# Antibody design against the molybdopterin synthase sulfur carrier subunit

The target was the molybdopterin synthase sulfur carrier subunit from Pseudomonadota, a small protein that delivers sulfur during molybdenum cofactor biosynthesis.

Target sequence: MITLLYFARLREALGTGQEQLAQPASVNTLGALRAHLAQRGGAWAKEMAEGRNLRAAVNQTVATADTPVSDGDEVAFFPPVTGG

Starting antibody Fv: VH: EVQLVESGGGLVQPGGSLRLSCAASGFTLSDSLMNWVRQAPGKGLEWVGEISNEVTNYTTHYAESVKGRFTISRDDSKNSLYLQMNSLKTEDTAVYYCAREPTLSEDDDEEDYGMMPWGQGTTVTVSS VL: DIVMTQTPLSLSVTPGQPASISCKSSQSSNIYPGIATNNWVLQKPGQSPQRLIYENSNRVSGVPDRFSGSGSGTDFTLKISRVEAEDVGVYYCMQDLLGLTFGQGTKLEIK

This is the structural model for those sequences.
């Protein structure tokens, strides 16, 4: 299982703050995971879209599309800070 | 207009059970992360728990103080949120609010940006 | 558990003067770089709570620009540049990181 966390306005837009995902066999990177989540449609397709300015971390370390994702990992998604 | 109306509060003895309802209008509940928050008399706000939407299978999370005793559920066809409270204790005495996490998207109505609608609350008193 | 500690717990302000409320969290949101999870909520007398500030510093639509939020990590501040009579109530900081965590509240009064 992968633990998925959604913070800030992303948590609000998606209607959830956390979930457990059984890792699909074809999903081995953050980029593939993000694309998989976008396939849910609706708000997920909008918020997870490739052009969306979205930050991610795998096991509390800044991640990019190429970052590996494995069973047991914690993956967080959140928008960048705007102001303050 | 967005409205949330809580109901089902009342007087109950310690160890008893009570079910609260939250009726939503003016928005579709089914997309929203929903919360229960309570306020004991003369005290601050305390989070009780949350329930996610259908896409994430209505996943729930609870404050440690209520875990195992309280259950959040929703019925999207009735646009309603519920809080089942079992094994009630005197420290559960409070006004209970339901609150919607606002939908924040670039494409959403600006009037909803950042707003977090709360109901008026329903009072639960747990006393011998 | 995250604990949010507000200072001061009570504040009496002459109309037209500034006010400042501090909130300190027991855990940093910097675990996730660039995350903003602090909110400010106002409960006016006899009313339900309402959110004023989200994502550390963003004003909710319709909130007067005399309200400003700032801070990051563990330290957050709400400022009111010129307090008005309608600003009375209890102010809570709130983190929406994993569930909602509220501070104890700061009661603002006019004097």
């Amino acid at each position: 299982m992968i633990t998925l966390l959604y913070f800030a306005r992303l948590r609000e837009a998606l209607g959830t703050g956390q979930e457990q995902l059984a890792q699909p066999a074809s999903v081995n990177t953050l980029g593939a995971l993000r694309a998989h989540l976008a396939q849910r449609g609706g708000a997920w397709a909008k918020e997870m879209a490739e052009g969306r300015n979205l930050r991610a971390a795998v096991n509390q370390t800044v991640a990019t599309a190429d970052t590996p994702v494995s069973d047991g990992d914690e993956v967080a998604f959140f928008p960048p800070v705007t102001g303050g | 207009e967005v409205q949330l109306v809580e109901s089902g509060g009342g007087l109950v003895q310690p160890g008893g059970s009570l079910r609260l309802s939250c009726a939503a209008s003016g928005f579709t509940l089914s997309d929203s992360l929903m919360n229960w928050v309570r306020q004991a008399p003369g005290k601050g706000l305390e989070w009780v728990g949350e329930i996610s939407n259908e896409v994430t299978n209505y996943t729930t999370h609870y404050a440690e103080s209520v875990k195992g005793r309280f259950t959040i559920s929703r019925d999207d066809s009735k646009n309603s949120l519920y809080l089942q409270m079992n094994s009630l204790k005197t420290e559960d005495t409070a006004v209970y609010y339901c609150a919607r996490e606002p939908t924040l998207s670039e494409d959403d109505d600006e009037e909803d940006y950042g707003m977090m609608p709360w109901g008026q609350g329903t009072t639960v008193t747990v006393s011998s | 558990d995250i604990v949010m500690t507000q200072t001061p717990l009570s504040l009496s302000v002459t109309p037209g003067q500034p006010a400042s409320i501090s909130c300190k969290s027991s855990q940093s949101s910097n675990i996730y770089p660039g995350i903003a999870t602090n909110n400010w909520v106002l409960q006016k007398p006899g009313q339900s709570p309402q959110r004023l500030i989200y994502e550390n510093s963003n004003r909710v639509s319709g909130v007067p620009d005399r309200f400003s939020g700032s801070g990051s990590g563990t330290d957050f501040t709400l400022k009111i540049s010129r307090v008005e009579a309608e600003d009375v109530g209890v102010y809570y900081c709130m983190q929406d990181l994993l569930g909602l965590t509220f501070g104890q509240g700061t009661k603002l009064e006019i004097k």

The site centered on a charged helical stretch of the target bearing Arg9, Arg11 and Glu12. The heavy chain also reached the loop at Gly15 and Thr16, the strand at Gln18 and Glu19, and the helical Trp44. The light chain covered an aromatic patch formed by target Phe7 and Phe78.

Structures and outcomes alike were computed, with no assay behind them. Each trial was compared with the incumbent, the best design up to that point. Antibody residues are marked heavy or light, and numbering is sequential along each chain.

## Trial 1: Histidine in place of heavy Thr56

Judged against the incumbent, histidine in place of heavy Thr56 greatly diminished predicted binding. This CDR-H2 threonine had rested against target Thr16, Glu19 and Trp44, whereas the mutant could not be placed reliably on the target. The larger, polar ring may have fitted that space poorly, and threonine stayed.

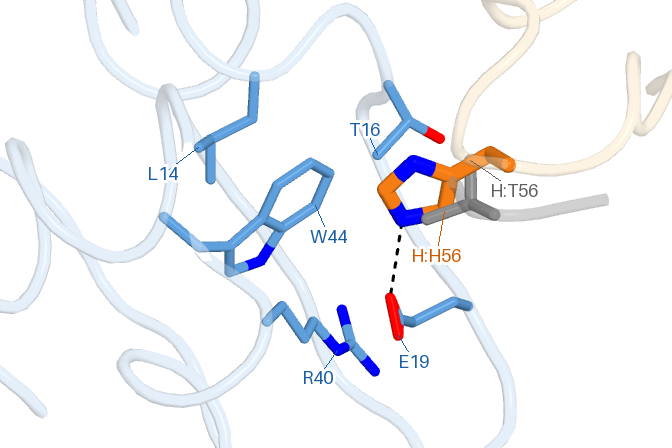
Histidine (orange) in place of heavy Thr56 (gray), with target Leu14, Thr16, Glu19, Arg40 and Trp44 in blue. The close-ups each come from a single predicted structure, whose polar contacts are dashed; the text counts only contacts that most of the models share.

## Trial 2: Threonine in place of heavy Asp31

Threonine in place of heavy Asp31 came out about level with the incumbent in the prediction. The CDR-H1 aspartate had only grazed target Leu14 and Gly15, and threonine grazed Gly15 alone, so the charge apparently mattered little. Heavy Tyr113 gained a contact with target Arg9, but the mutation was not kept.

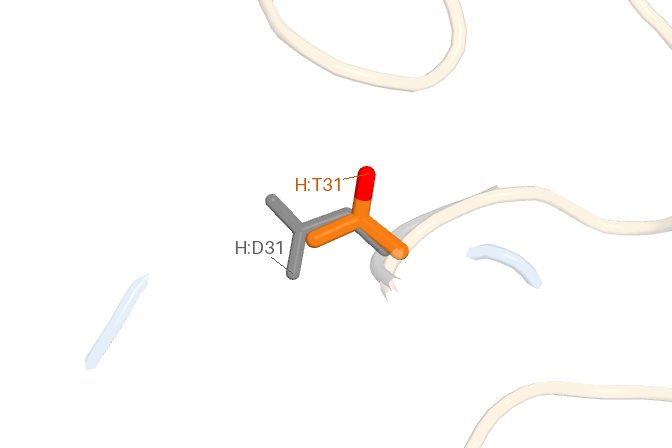
Threonine in place of heavy Asp31, with no target residue near enough to be drawn.

## Trial 3: Tyrosine in place of heavy Asn53

The predicted consequence of tyrosine in place of heavy Asn53 was weakened binding. This CDR-H2 asparagine had hydrogen-bonded to the backbone of target Leu14 and lain against Gly15, sharing a backbone hydrogen bond with it. Tyrosine left the binding arrangement uncertain and was dropped. So close an approach to the target backbone probably suited a compact polar side chain.

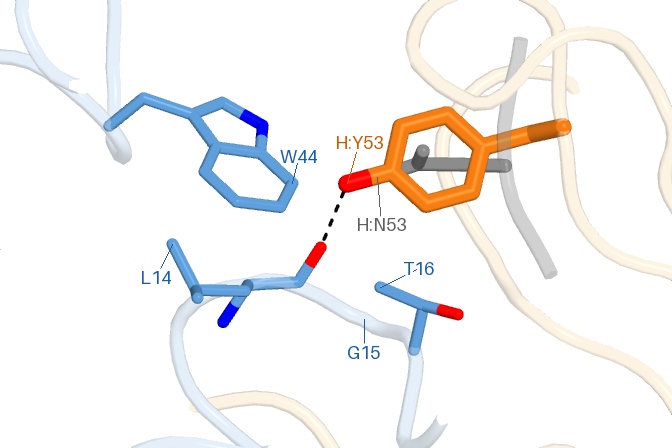
Tyrosine in place of heavy Asn53, with target Leu14, Gly15, Thr16 and Trp44.

## Trial 4: Phenylalanine in place of light Ala36

Relative to the incumbent, phenylalanine in place of light Ala36 conferred essentially no change in predicted binding. Both residues at this CDR-L1 position merely brushed target Ala8 and Val81. The added ring found no substantial packing on the target, and alanine remained.

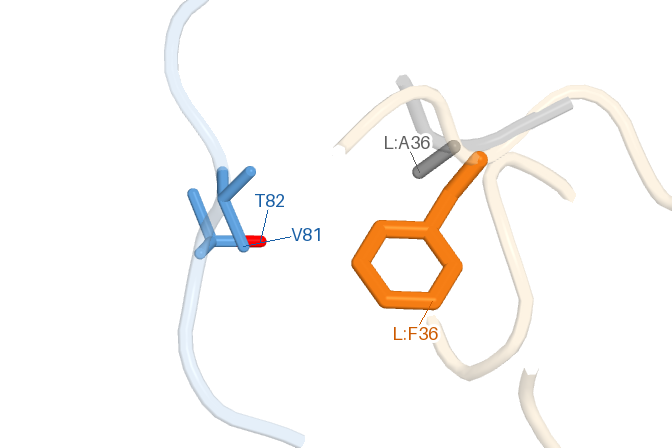
Phenylalanine in place of light Ala36, with target Val81 and Thr82.

## Trial 5: Histidine in place of light Leu97

Histidine in place of light Leu97 was predicted to finish roughly level with the incumbent. The CDR-L3 leucine had lain against target Phe7, while histidine held no consistent contact. New packing between light Asp96 and target Arg11 may have offset the loss. Leucine was retained.

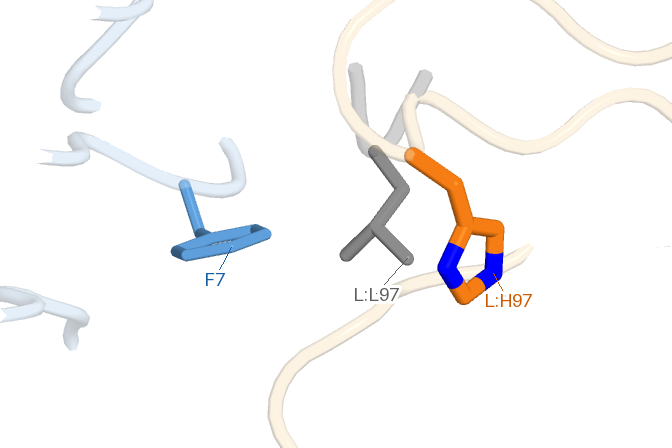
Histidine in place of light Leu97, with target Phe7.

## Trial 6: Histidine in place of light Gly34

With histidine in place of light Gly34, the computed result was preserved binding. The CDR-L1 glycine had skimmed target Val81, and histidine skimmed Arg55 instead. One marginal contact replaced another, and the starting design remained the incumbent.

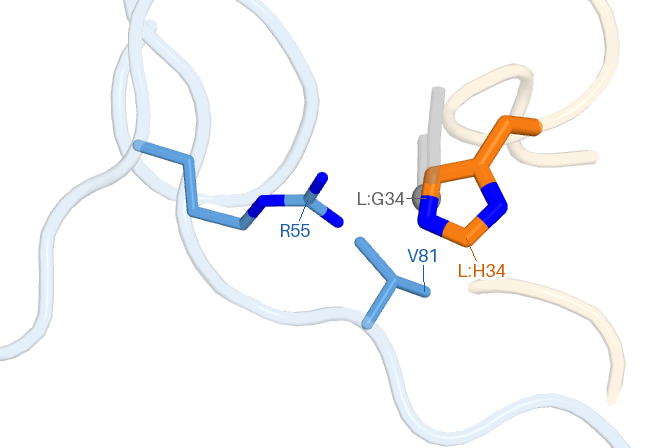
Histidine in place of light Gly34, with target Arg55 and Val81.

## Trial 7: Valine in place of heavy Thr56

Judged against the incumbent, valine in place of heavy Thr56 conferred improved predicted binding. Valine kept the contacts with target Thr16, Glu19 and Trp44, and heavy Ser52 gained a hydrogen bond to target Thr16. Valine has threonine's branched shape with a methyl replacing the hydroxyl, so it plausibly suited the tryptophan surface without bringing histidine's bulk. The mutation was carried forward.

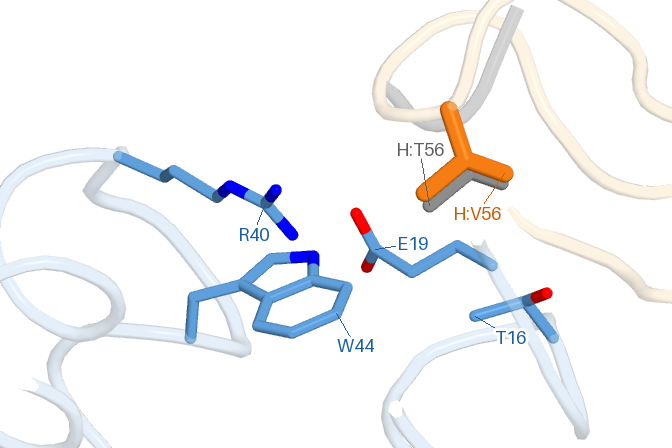
Valine in place of heavy Thr56, with target Thr16, Glu19, Arg40 and Trp44.

## Trial 8: Phenylalanine in place of heavy Ser105

Phenylalanine in place of heavy Ser105 came out behind the incumbent in the prediction. In the incumbent, this CDR-H3 serine hydrogen-bonded to target Lys46. Phenylalanine, which has no hydroxyl, scarcely reached the lysine. The lost bond may have outweighed new packing between heavy Glu101 and target Glu12, and serine stayed.

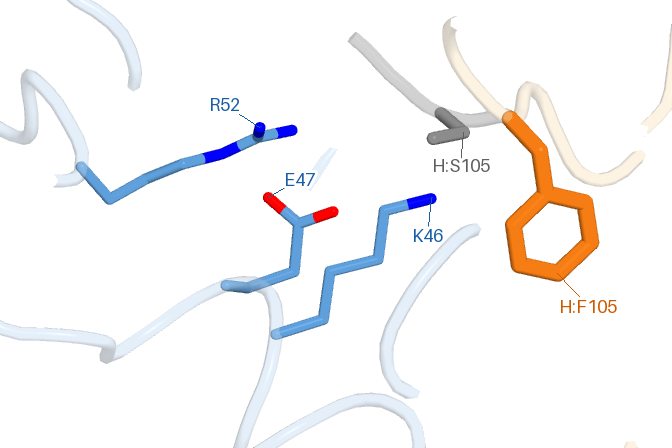
Phenylalanine in place of heavy Ser105, with target Lys46, Glu47 and Arg52.

## Trial 9: Tryptophan in place of light Asp96

The predicted consequence of tryptophan in place of light Asp96 was greatly weakened binding. The CDR-L3 aspartate had sat near the like charge of target Glu12. Tryptophan removed that charge but yielded no dependable model of the complex, perhaps because its rigid double ring was too large. It was discarded.

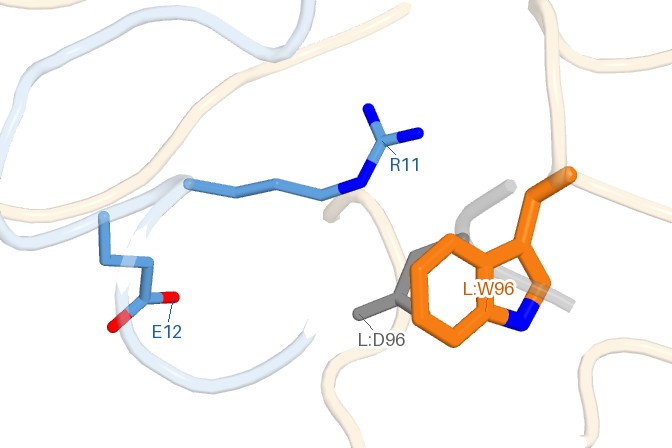
Tryptophan in place of light Asp96, with target Arg11 and Glu12.

## Trial 10: Lysine in place of heavy Val56

Compared with the incumbent, lysine in place of heavy Val56 sharply diminished predicted binding. Valine had nestled against target Thr16, Glu19 and Trp44, and no reliable arrangement emerged with lysine, despite the nearby glutamate. Together with the histidine result, this suggested that compact shape mattered more here than a possible charge pair. Valine was kept.

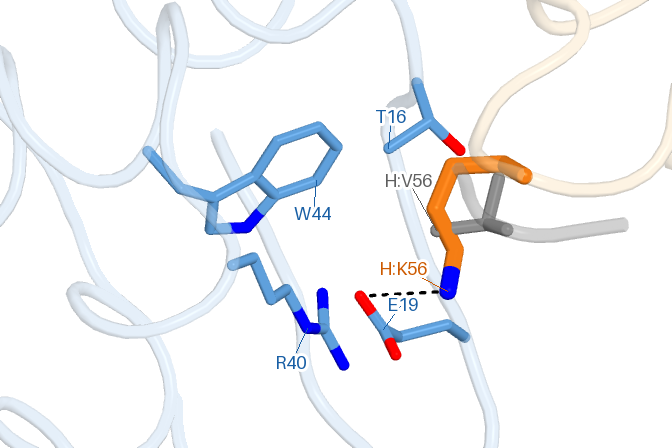
Lysine in place of heavy Val56, with target Thr16, Glu19, Arg40 and Trp44.

## Trial 11: Tryptophan in place of heavy Ser105

Tryptophan in place of heavy Ser105 was predicted to fall behind the incumbent. It exchanged serine's hydrogen bond to target Lys46 for packing against Arg9, while light Leu98 gained contact with target Phe7. As with phenylalanine, a large aromatic seemed ill suited to these charged surroundings, and it was not adopted.

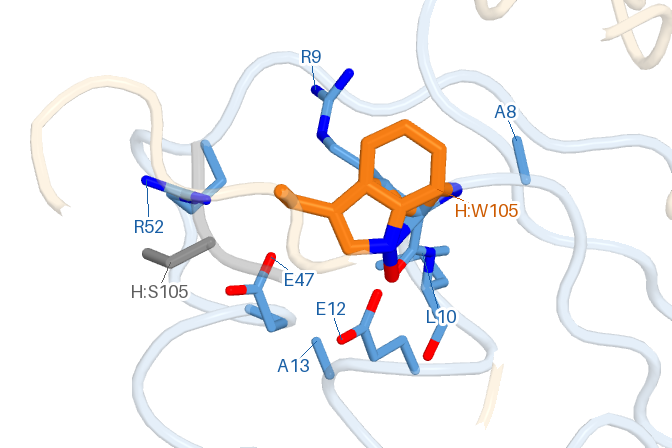
Tryptophan in place of heavy Ser105, with target residues including Arg9, Glu12, Glu47 and Arg52.

## Trial 12: Mutations at heavy 101, 102 and 107 and light 31

This trial put histidine in place of each of heavy Glu101, heavy Pro102 and light Ile31, and leucine in place of heavy Asp107. The predicted consequence was preserved binding.

In CDR-H3, heavy His101 gave up a salt bridge to target Arg11, but packed against Glu12 where glutamate had presented a like charge. Heavy His102 touched target Glu12 less than proline had. Heavy Leu107 still leaned on target Lys46 but lost the salt bridges to Lys46 and Arg52, and heavy Ser105 lost its hydrogen bond. In CDR-L1, light His31 maintained the contact with target Gln60. The contacts did not fully explain why these losses cost so little, although relief of repulsion and a new backbone hydrogen bond from light Leu97 to target Arg11 may have compensated. The set was not kept.

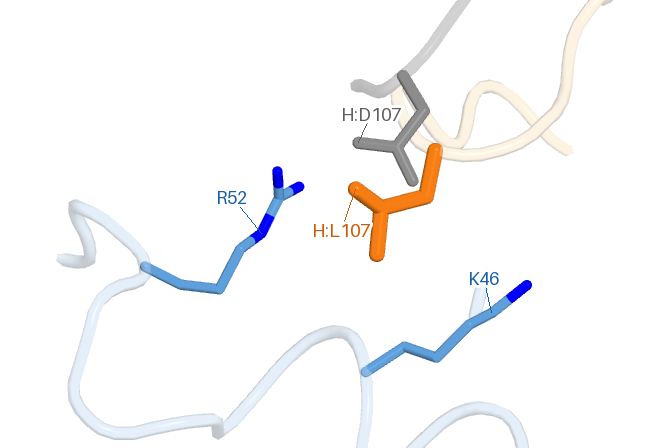
Leucine in place of heavy Asp107, with target Lys46 and Arg52.

## Trial 13: Tyrosine in place of light Asp96

Judged against the incumbent, tyrosine in place of light Asp96 conferred diminished predicted binding. Tyrosine replaced the like-charge pairing with a hydrogen bond to target Glu12 and packed against both Arg11 and Glu12. However, heavy Ser52 lost its hydrogen bond to target Thr16, and light Leu97 came off target Phe7. The ring may have made its own contacts at the expense of the wider fit, and aspartate stayed.

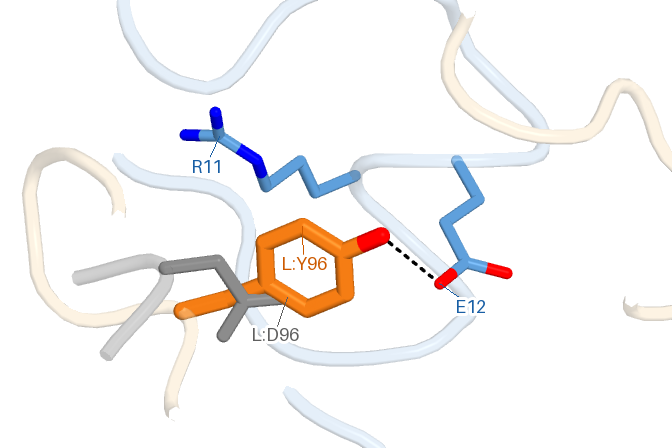
Tyrosine in place of light Asp96, with target Arg11 and Glu12.

## Trial 14: Arginine in place of heavy Glu50

Arginine in place of heavy Glu50 trailed the incumbent in predicted binding. The CDR-H2 salt bridge to target Arg11 became a close pairing of positive charges, the likely cause. Light Asp96 picked up that arginine through a salt bridge, packing and a backbone hydrogen bond, but heavy Ser105 and Glu106 lost their respective links to target Lys46 and Arg9. Glutamate was retained.

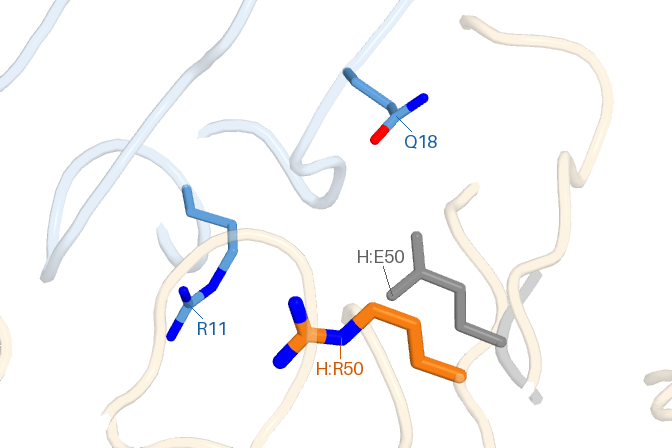
Arginine in place of heavy Glu50, with target Arg11 and Gln18.

## Trial 15: Mutations at heavy 101, 102, 103 and 105

The heavy chain received tyrosine in place of Glu101, phenylalanine in place of Pro102, lysine in place of Thr103 and glutamate in place of Ser105. The computed result was roughly unchanged binding.

Heavy Tyr101 packed against target Glu12, shedding both the repulsion there and the salt bridge to Arg11. Heavy Phe102 met target Glu12 more lightly than proline had, and heavy Lys103 stayed as marginal as threonine. Heavy Glu105 found no lasting partner, and heavy Glu106 lost its salt bridge to target Arg9. Gains and losses may have cancelled, though no single effect could be separated. The incumbent stood.

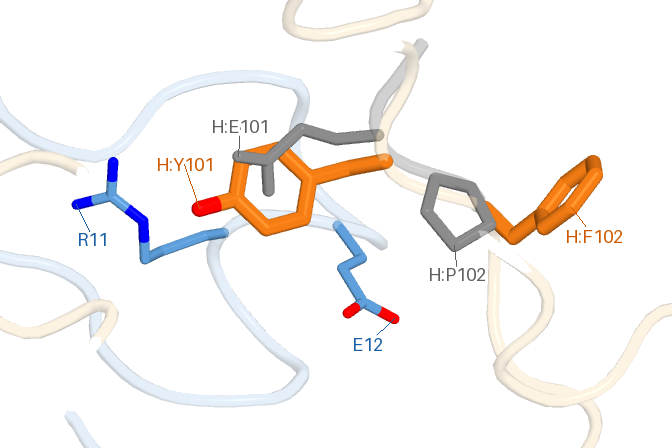
Tyrosine in place of heavy Glu101 and phenylalanine in place of heavy Pro102, with target Arg11 and Glu12.

## Trial 16: Mutations at heavy 101 and 104 and light 34 and 96

This trial combined aspartate in place of heavy Glu101, tyrosine in place of heavy Leu104, glutamate in place of light Gly34 and methionine in place of light Asp96. Against the incumbent, the set conferred improved predicted binding.

The shorter heavy Asp101 kept the salt bridge to target Arg11 without sitting close to Glu12. Where leucine had lacked a stable contact, heavy Tyr104 lay along target Arg9, Glu12 and Ala13, with a backbone-to-backbone hydrogen bond to Glu12. Light Glu34 turned a marginal position into a salt bridge with target Arg55 and packing against Val81. Light Met96, uncharged and more flexible than the aromatics tried there, packed against target Arg11 and made a backbone hydrogen bond to it.

Heavy Leu33 lost contact with target Arg11, as did heavy Asn53 with target Gly15. Better charge matching and added packing probably outweighed this, but no mutation could be credited alone. All four were carried forward.

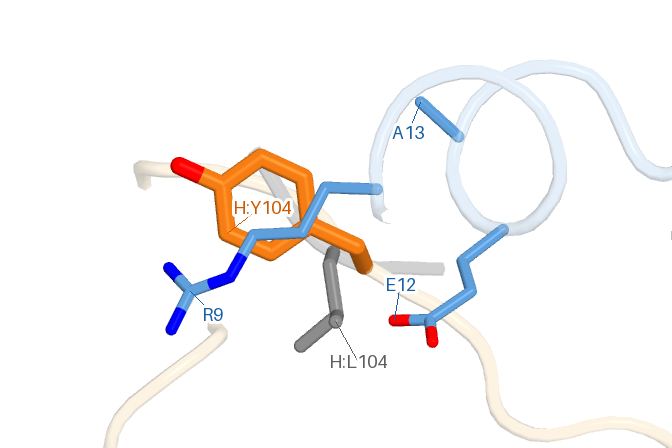
Tyrosine in place of heavy Leu104, with target Arg9, Glu12 and Ala13.

## Trial 17: Lysine in place of light Leu98

Lysine in place of light Leu98 came out ahead of the incumbent in the prediction. The CDR-L3 leucine had touched target Leu5 and Phe7. Lysine gave up Phe7, kept Leu5 and added a salt bridge to target Glu74. Its hydrocarbon stem and charged tip seemed to suit a hydrophobic patch bordered by an acid, and the mutation was kept.

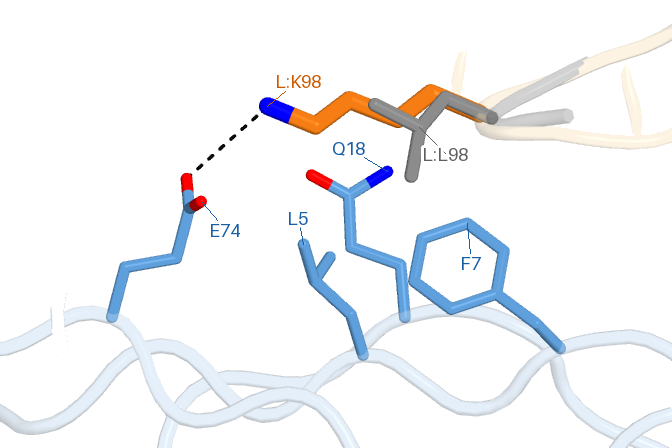
Lysine in place of light Leu98, with target Leu5, Phe7, Gln18 and Glu74.

## The final design

The best design carried heavy Val56, Asp101 and Tyr104 with light Glu34, Met96 and Lys98. Its predicted binding was far better than that of the starting design, and its interface was modelled with moderate confidence.

Final sequence: VH: EVQLVESGGGLVQPGGSLRLSCAASGFTLSDSLMNWVRQAPGKGLEWVGEISNEVVNYTTHYAESVKGRFTISRDDSKNSLYLQMNSLKTEDTAVYYCARDPTYSEDDDEEDYGMMPWGQGTTVTVSS VL: DIVMTQTPLSLSVTPGQPASISCKSSQSSNIYPEIATNNWVLQKPGQSPQRLIYENSNRVSGVPDRFSGSGSGTDFTLKISRVEAEDVGVYYCMQMLKGLTFGQGTKLEIK

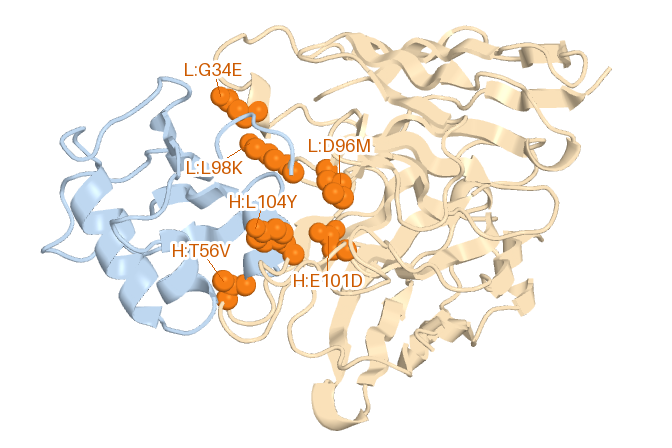
The whole final complex, with the target in pale blue, the antibody in pale orange and the side chains that differ from the start as orange spheres.

## What this target wants from a binder

The predictions favored matched charges: acids at heavy 50 and 101 for target Arg11, at light 55 for target Arg9, at heavy 106 for target Arg52 and at light 34 for target Arg55, with lysine at light 98 for target Glu74. Along the target helix they favored tyrosine at heavy 104 and flexible, neutral methionine at light 96. The choices at heavy 101 and 104 and light 34 and 96 were supported only as a group, and the acid at heavy 101 was dispensable in other combinations.

For packing, the predictions favored a small branched hydrophobic residue at heavy 56, beside heavy Val55 on target Trp44. Light Tyr32, Ile35 and Leu97 covered the target's Phe7 and Phe78 patch, while small polar residues at heavy 52 and 53 hydrogen-bonded to target Thr16 and Leu14.

They disfavored histidine or lysine at heavy 56, arginine at heavy 50, and the large aromatics tried at heavy 53, heavy 105 and light 96, even where a ring made new contacts of its own.